A nanobody against a bacterial cupin domain, mutation by mutation

The nanobody covered a patch of strands and adjoining loops on a bacterial cupin type-2 domain-containing protein. This surface mixed aliphatic and aromatic side chains with several glycines and with charges of both signs. Every structure and outcome described here was computed, and none was measured in an experiment.

Target sequence: MLVPLNEQRFIKFADIKFNEVGDGVRRKIMSYGPDIMSVYVEFKKGSIGALHRHPHRQITYIQKGSFKVHIGDETQVLGAGDHYYIPADIPHGVEALEDAILIDMFTPARADFLPGT

Starting nanobody: QVQLVESGGGLVQAGGSLRLSCAASRYSLSYKTVAWFRRAPGKEREFVAAIKGSDDSTYYADSVKGRFTISRDHAKNTVSLQMNSLRPEDTAVYYCAIHGQYGRINSAKSIEYWGQGTRVTVSA

In silico complex, binder last:
């Protein structure tokens, strides 16, 4: 399924509603087009993003708090201001060590995050 | 589609031990976050233990810490729960569970797939 062109060029945070995606985890799909997507994600302390993989390349920016981040066979604790990079199909996961916020950026866009109509 | 099969339940006297096992058919448990929950008669499911997929870190409910041990066997594609020093309060149906993409590790709301359960009865 193709990701549609985003007709809005200016995205205000307050206009986008949170979706709960798991217990203690909610997100806003902020801006996207076919080739790129930005997603804001809040985690309560102790919530995880379970180990998974996808073909999309990903850069993640940690805006607040800290995470234990697992990428491939490596693990590090990263905090506010830190970034990490996920190559295509590399297993990765996170655990929020405190209430925390990350911003995921994908290329291409995650079509599975969007309504398919 | 995913079937989780628990085994090792039964009747045991207080102070005894049991080892539960969880196996999955046509689904790898390697690198999955797998949990055990239990449900006593008339109560809701409660968290018992989990093993995290990324690094095998373990998590336990306070009521079982020091008595129960969760472990993973990659070669057998199983996750086990060793239950020692059992008490009548541990009587429940025990469920193997696979954590979904997001959520608190100890929350039933975070579970994507549930097993059918195995009964554990601890007599005085």
């Amino acid at each position: 399924m193709l990701v549609p062109l985003n007709e809005q060029r200016f995205i205000k945070f307050a206009d986008i509603k949170f979706n709960e995606v798991g217990d203690g985890v909610r997100r806003k799909i902020m801006s996207y087009g076919p080739d790129i997507m930005s997603v804001y994600v809040e985690f309560k302390k102790g919530s995880i993003g379970a180990l998974h993989r996808h073909p999309h390349r990903q850069i993640t920016y940690i805006q607040k708090g800290s995470f234990k981040v697992h990428i491939g066979d490596e693990t590090q604790v990263l905090g506010a201001g830190d970034h990490y990079y996920i190559p295509a199909d590399i297993p990765h996961g996170v655990e929020a060590l405190e209430d925390a916020i990350l911003i995921d950026m994908f290329t291409p866009a995650r079509a599975d995050f969007l309504p398919g109509t | 589609q995913v079937q989780l099969v628990e085994s090792g339940g039964g009747l045991v006297q207080a102070g005894g031990s049991l080892r539960l096992s969880c196996a999955a058919s046509r689904y790898s448990l390697s690198y999955k976050t797998v949990a055990w929950f239990r449900r006593a008669p008339g109560k809701e499911r409660e968290f018992v233990a989990a093993i995290k997929g990324s690094d095998d870190s373990t998590y336990y409910a306070d009521s079982v810490k020091g008595r129960f041990t969760i472990s993973r066997d990659h070669a057998k594609n199983t996750v086990s729960l060793q239950m020692n020093s059992l008490r009548p309060e541990d009587t429940a149906v025990y469920y193997c569970a696979i954590h979904g993409q997001y959520g608190r590790i100890n929350s039933a709301k975070s579970i994507e797939y549930w097993g059918q359960g195995t009964r554990v009865t601890v007599s005085a």

Residues are numbered sequentially along each chain, not by an antibody scheme. In the starting model, CDR3 residues Q101, G103 and R104 formed backbone hydrogen bonds with target A50, I48 and D23, respectively, while binder Y102 lay against target V21, V25, F43 and G49. In CDR2, K52 and D55 made salt bridges to target E95 and K68, and Y31 in CDR1 rested on target L51. Each design was made from, and compared with, the best one so far, called the parent.

The first design, S54N/S107H, was predicted to strengthen binding. In CDR2, S54 had simply rested against target H70. Asparagine kept that contact, added one with target L51, and hydrogen-bonded to the target backbone at G49 and L51, plausibly because its amide reached farther than the serine hydroxyl. In CDR3, H107 bonded to target D23 as serine had. Elsewhere, binder K52 replaced T33 and H99 against target I48, and binder Y59 lost its bond to target E95. This design could not separate the two mutations, and both were carried forward.

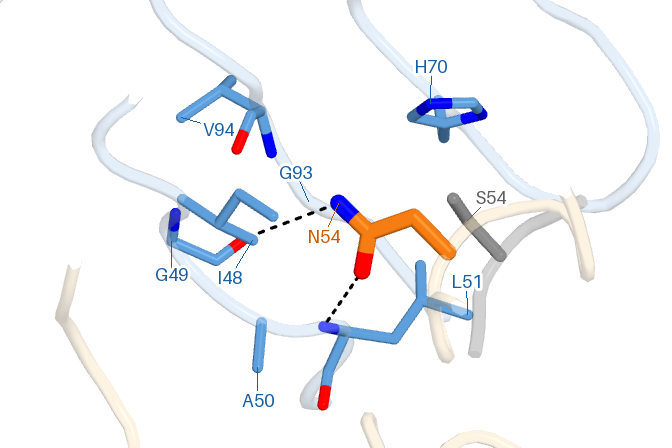
S54N near target G49, L51 and H70, with the old side chain in gray, the new one in orange and target residues in blue. In every panel, a dashed line is a polar contact in that particular model; the description keeps to bonds found in a majority of the models.

G53M/H107K ranked far lower and was dropped. G53 in CDR2 had only grazed target L51, and methionine found no lasting partner. Its neighbor N54 lost its bonds to the target backbone, although it gained one to target H70. K107 stayed against target D23 but made no hydrogen bond, despite its complementary charge. A bulky residue in place of glycine may have distorted CDR2, but either mutation could have contributed.

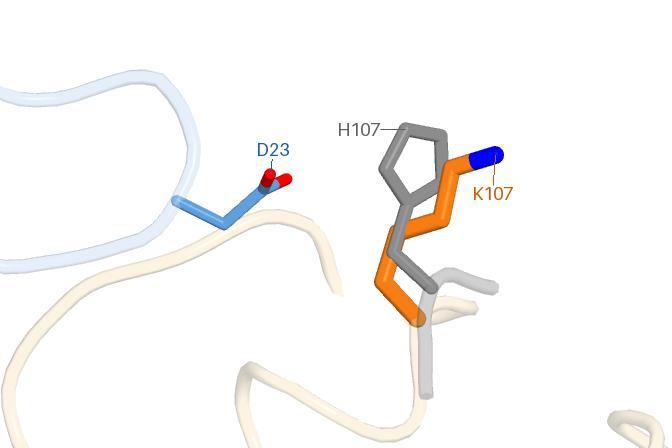
H107K beside target D23.

With Q101Y/R104L, both in CDR3, predicted affinity was much lower. Tyrosine kept the backbone pairing with target A50 and the bond to target H52, but lost the bond from the glutamine side chain to the A50 backbone. Leucine lay against target G46 and S47 and could not replace the arginine's salt bridge to target D23. Trading these polar interactions for packing probably suited the site poorly, and the parent stayed.

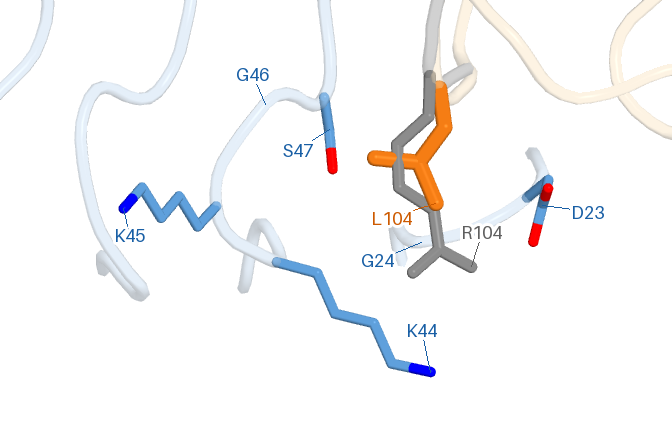
R104L with target D23, K44, G46 and S47.

The calculation strongly disfavored Y102R, which was discarded. The tyrosine ring had occupied the nonpolar patch formed by target V21, V25, F43 and G49. The arginine variant could not be placed reliably, so its contacts were unknown. A likely reason for the result is the cost of burying a charge among hydrophobic side chains.

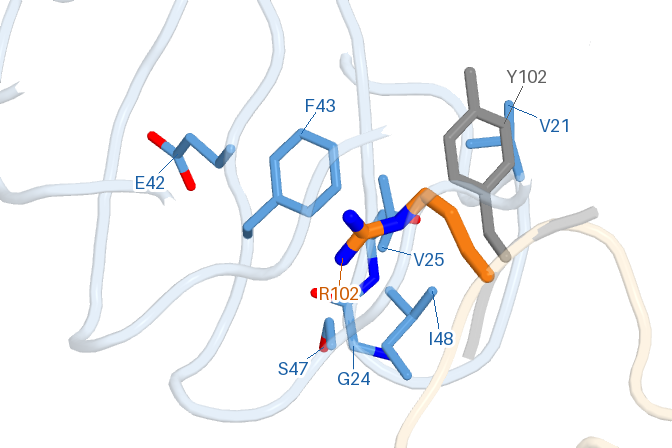
Y102R laid onto the parent's pose, near target V21, V25 and F43.

For I105V in CDR3, the predicted effect was positive. Isoleucine had leaned on target I48, whereas valine, one carbon smaller, only brushed target G46. No new interaction of substance appeared, so the contacts did not explain the gain. This design became the parent.

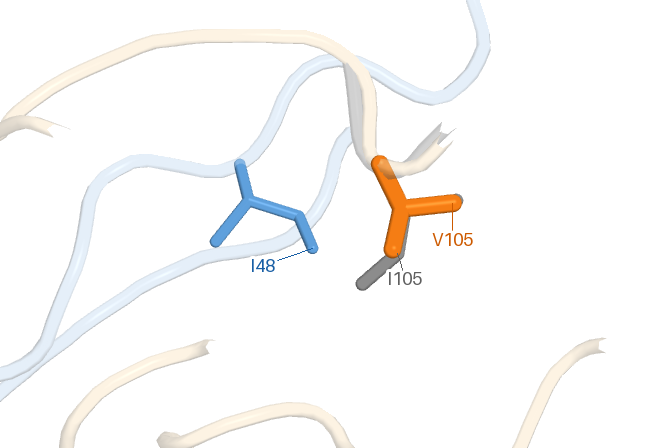
I105V next to target I48.

Q101Y alone was predicted to weaken binding and was not kept. The ring again lay along target G49, A50 and H52, and the side-chain bond to the A50 backbone again disappeared. Glutamine's amide apparently offered more than the added aromatic surface. The penalty was smaller than for Q101Y/R104L, suggesting that R104L had done harm of its own, although the parents differed.

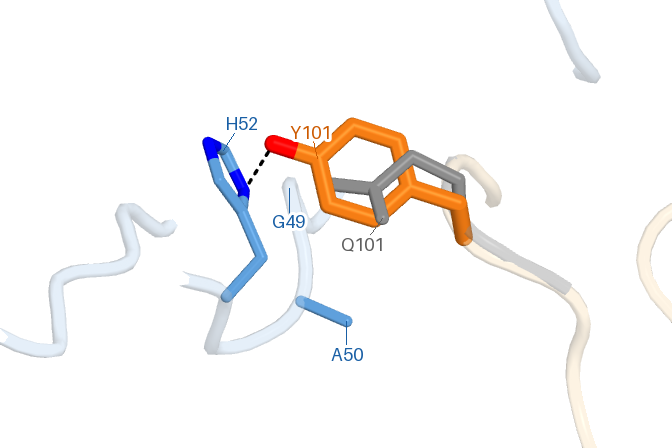
Q101Y with target G49, A50 and H52.

Y102L ranked far below the parent. Leucine still reached target V21 and V25 but no longer met F43 or G49, and contacts gained by binder K52, R104 and V105 did not compensate. Hydrophobicity alone therefore seemed insufficient: the patch appeared to need the reach and flat face of a ring. Tyrosine was retained.

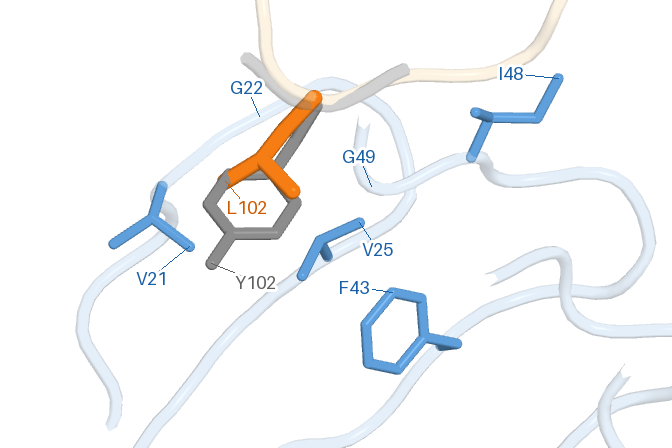
Y102L among target V21, V25, F43 and G49.

The reversion H107S lowered predicted affinity. Both residues touched and hydrogen-bonded to target D23, so the difference seemed to lie with their neighbors. With serine, binder S110 lost its bond to that aspartate, and the backbone of binder R104 bonded to it differently. Histidine may have organized the loop around the acidic group. It stayed, now with evidence that it helped independently of any change at position 54.

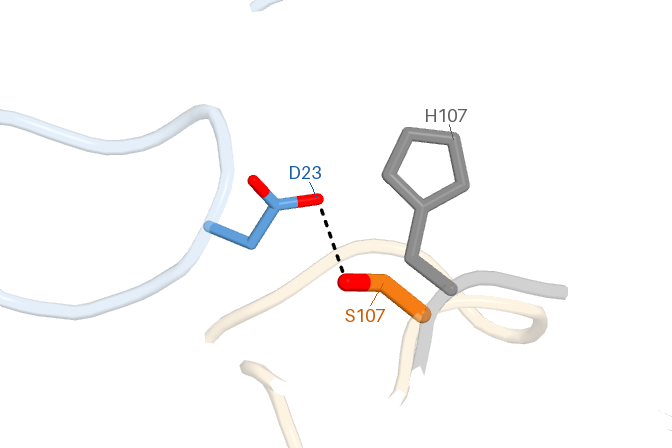
H107S beside target D23.

R104Y had a strongly negative predicted effect and was rejected. Arginine had formed a salt bridge and a backbone hydrogen bond with target D23 while lying against target S47. The tyrosine variant gave no dependable binding geometry. Like leucine before it, tyrosine lacked a positive charge, which pointed to the salt bridge as an important part of this position's role.

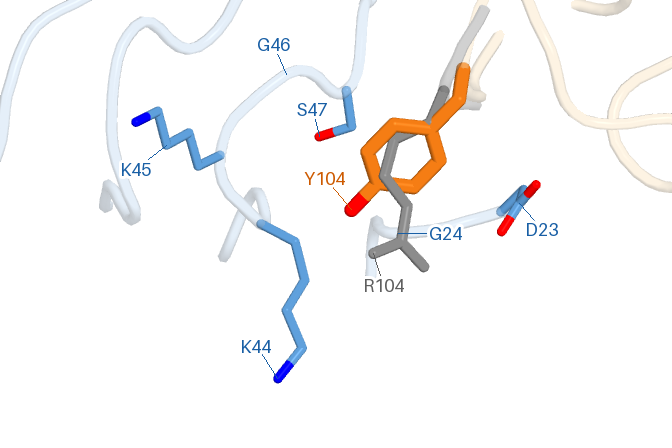
R104Y with target D23, K44 and S47.

Y31K/H99M was favored by the calculation. In CDR1, lysine preserved the contact with target L51, presumably through its aliphatic stem. In CDR3, H99 had no stable partner in the parent, whereas the flexible, nonpolar methionine settled against target I48. Meanwhile, binder R104 lost its backbone bond to target D23 and came near the like charge of target K44. The new hydrophobic contact was a plausible source of the gain, but neither mutation was tested alone. Both passed into the new parent.

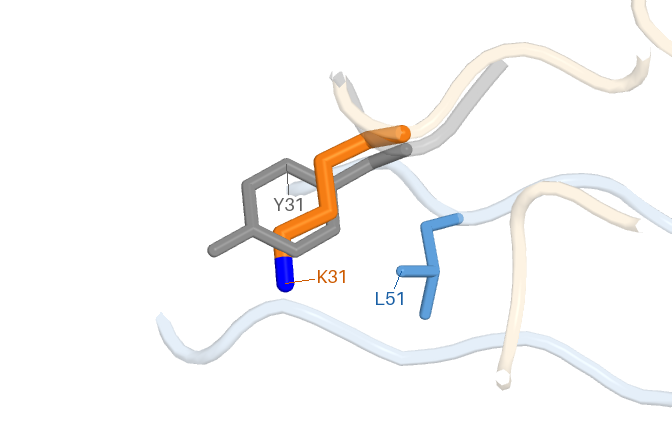
Y31K next to target L51.

T33V/Y102R was predicted to weaken binding greatly, and the parent stood. T33 in CDR1 had made no persistent target contact, while Y102 had covered the hydrophobic patch. The variant's placement was too uncertain to interpret. Given the earlier result for Y102R, losing the ring was probably enough to account for the drop.

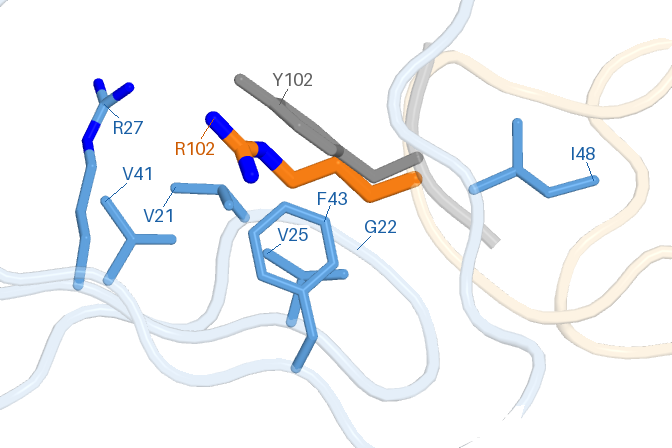
Y102R from the double mutant, laid onto the parent's pose near target V21, V25, R27 and F43.

Y102R by itself on this parent also ranked far lower and was set aside. Once more, no trustworthy pose emerged. The penalty thus did not require T33V, and the mutations accepted in the meantime had not made arginine tolerable at the nonpolar patch.

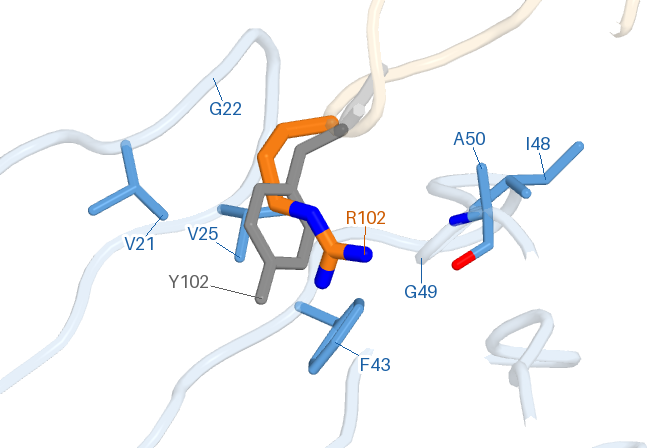
Y102R superposed on the parent's pose, with target V21, V25, F43 and G49.

K52N left predicted affinity about the same. Lysine had lain against target I48 and formed a salt bridge with target E95, and the shorter asparagine scarcely reached either. New hydrogen bonds may have offset the loss: binder S57 to target K68, binder Y59 to target E95, and the binder N54 backbone to target H70, though N54 and D55 no longer packed against that histidine. With no clear gain, the parent kept K52.

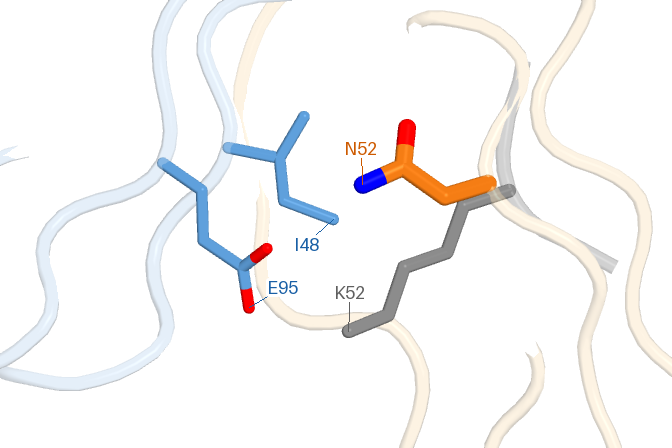
K52N with target I48 and E95.

On its own, T33V was disfavored. Neither threonine nor valine held a steady contact with the target, so the effect was probably indirect. Binder N54 lost its bond to the backbone of target G49, while binder Q101 gained contact with target H52. Valine resembles threonine in shape but lacks the hydroxyl, which may have helped position the neighboring loops. T33 remained.

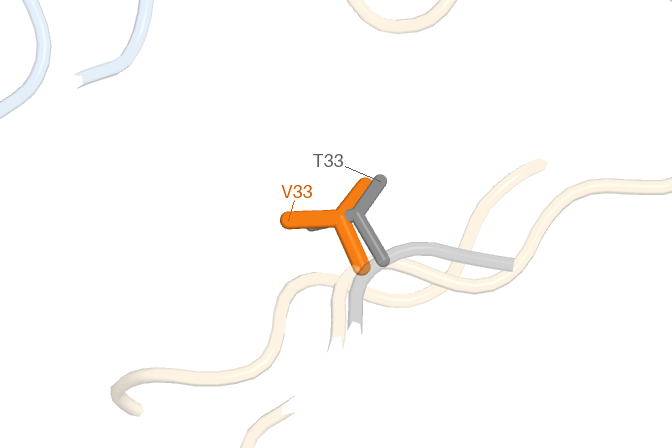
T33V, with no target residue close enough to be drawn.

The predicted effect of T33V/K52L was negative. Leucine maintained the contact with target I48 but gave up the salt bridge to target E95, which binder Y59 now hydrogen-bonded. V33 just skimmed target I48 and A50, and the bond from binder N54 to target G49 was lost again. Because T33V alone had also ranked lower, the drop could not be assigned to K52L. Neither mutation was kept.

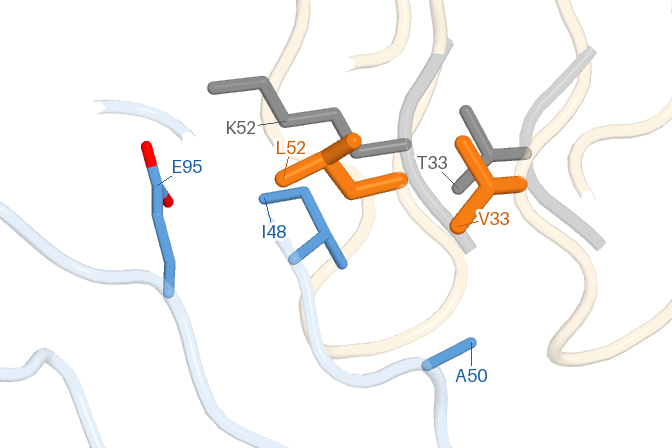
T33V/K52L near target I48, A50 and E95.

The best design overall carried Y31K/S54N/H99M/I105V/S107H. It ranked far higher than the starting nanobody, and its interface was predicted with confidence.

Final nanobody: QVQLVESGGGLVQAGGSLRLSCAASRYSLSKKTVAWFRRAPGKEREFVAAIKGNDDSTYYADSVKGRFTISRDHAKNTVSLQMNSLRPEDTAVYYCAIMGQYGRVNHAKSIEYWGQGTRVTVSA

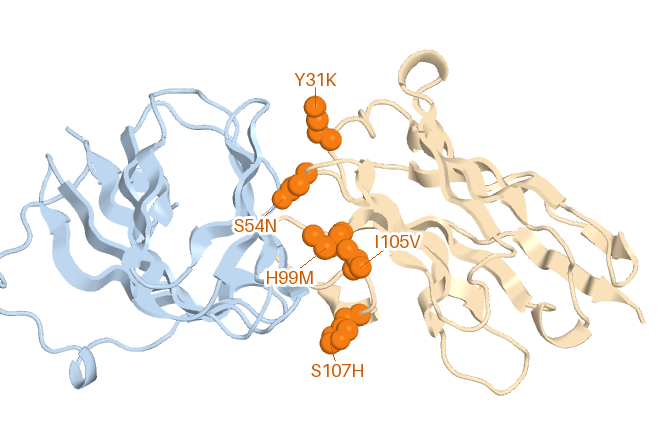
The whole final complex, with the target in pale blue, the binder in pale orange and side chains that differ from the start as orange spheres.

Against this target, the predictions favored an interface carried mainly by CDR3. They preferred an aromatic tyrosine at binder position 102 across target V21, V25, F43 and G49, and a glutamine at 101 bonding to target A50 and H52. Around target D23 they favored a positively charged arginine at 104 and a histidine at 107, accompanied by binder K109 and S110. Valine ranked above isoleucine at 105. An asparagine at 54 reaching the target backbone, a methionine at 99 against target I48 and a lysine at 31 against target L51 were each favored as part of a pair, while position 52 tolerated asparagine in place of lysine. The changes to avoid were arginine or leucine at 102, uncharged replacements at 104, tyrosine at 101, serine at 107, valine at 33 and the G53M/H107K combination.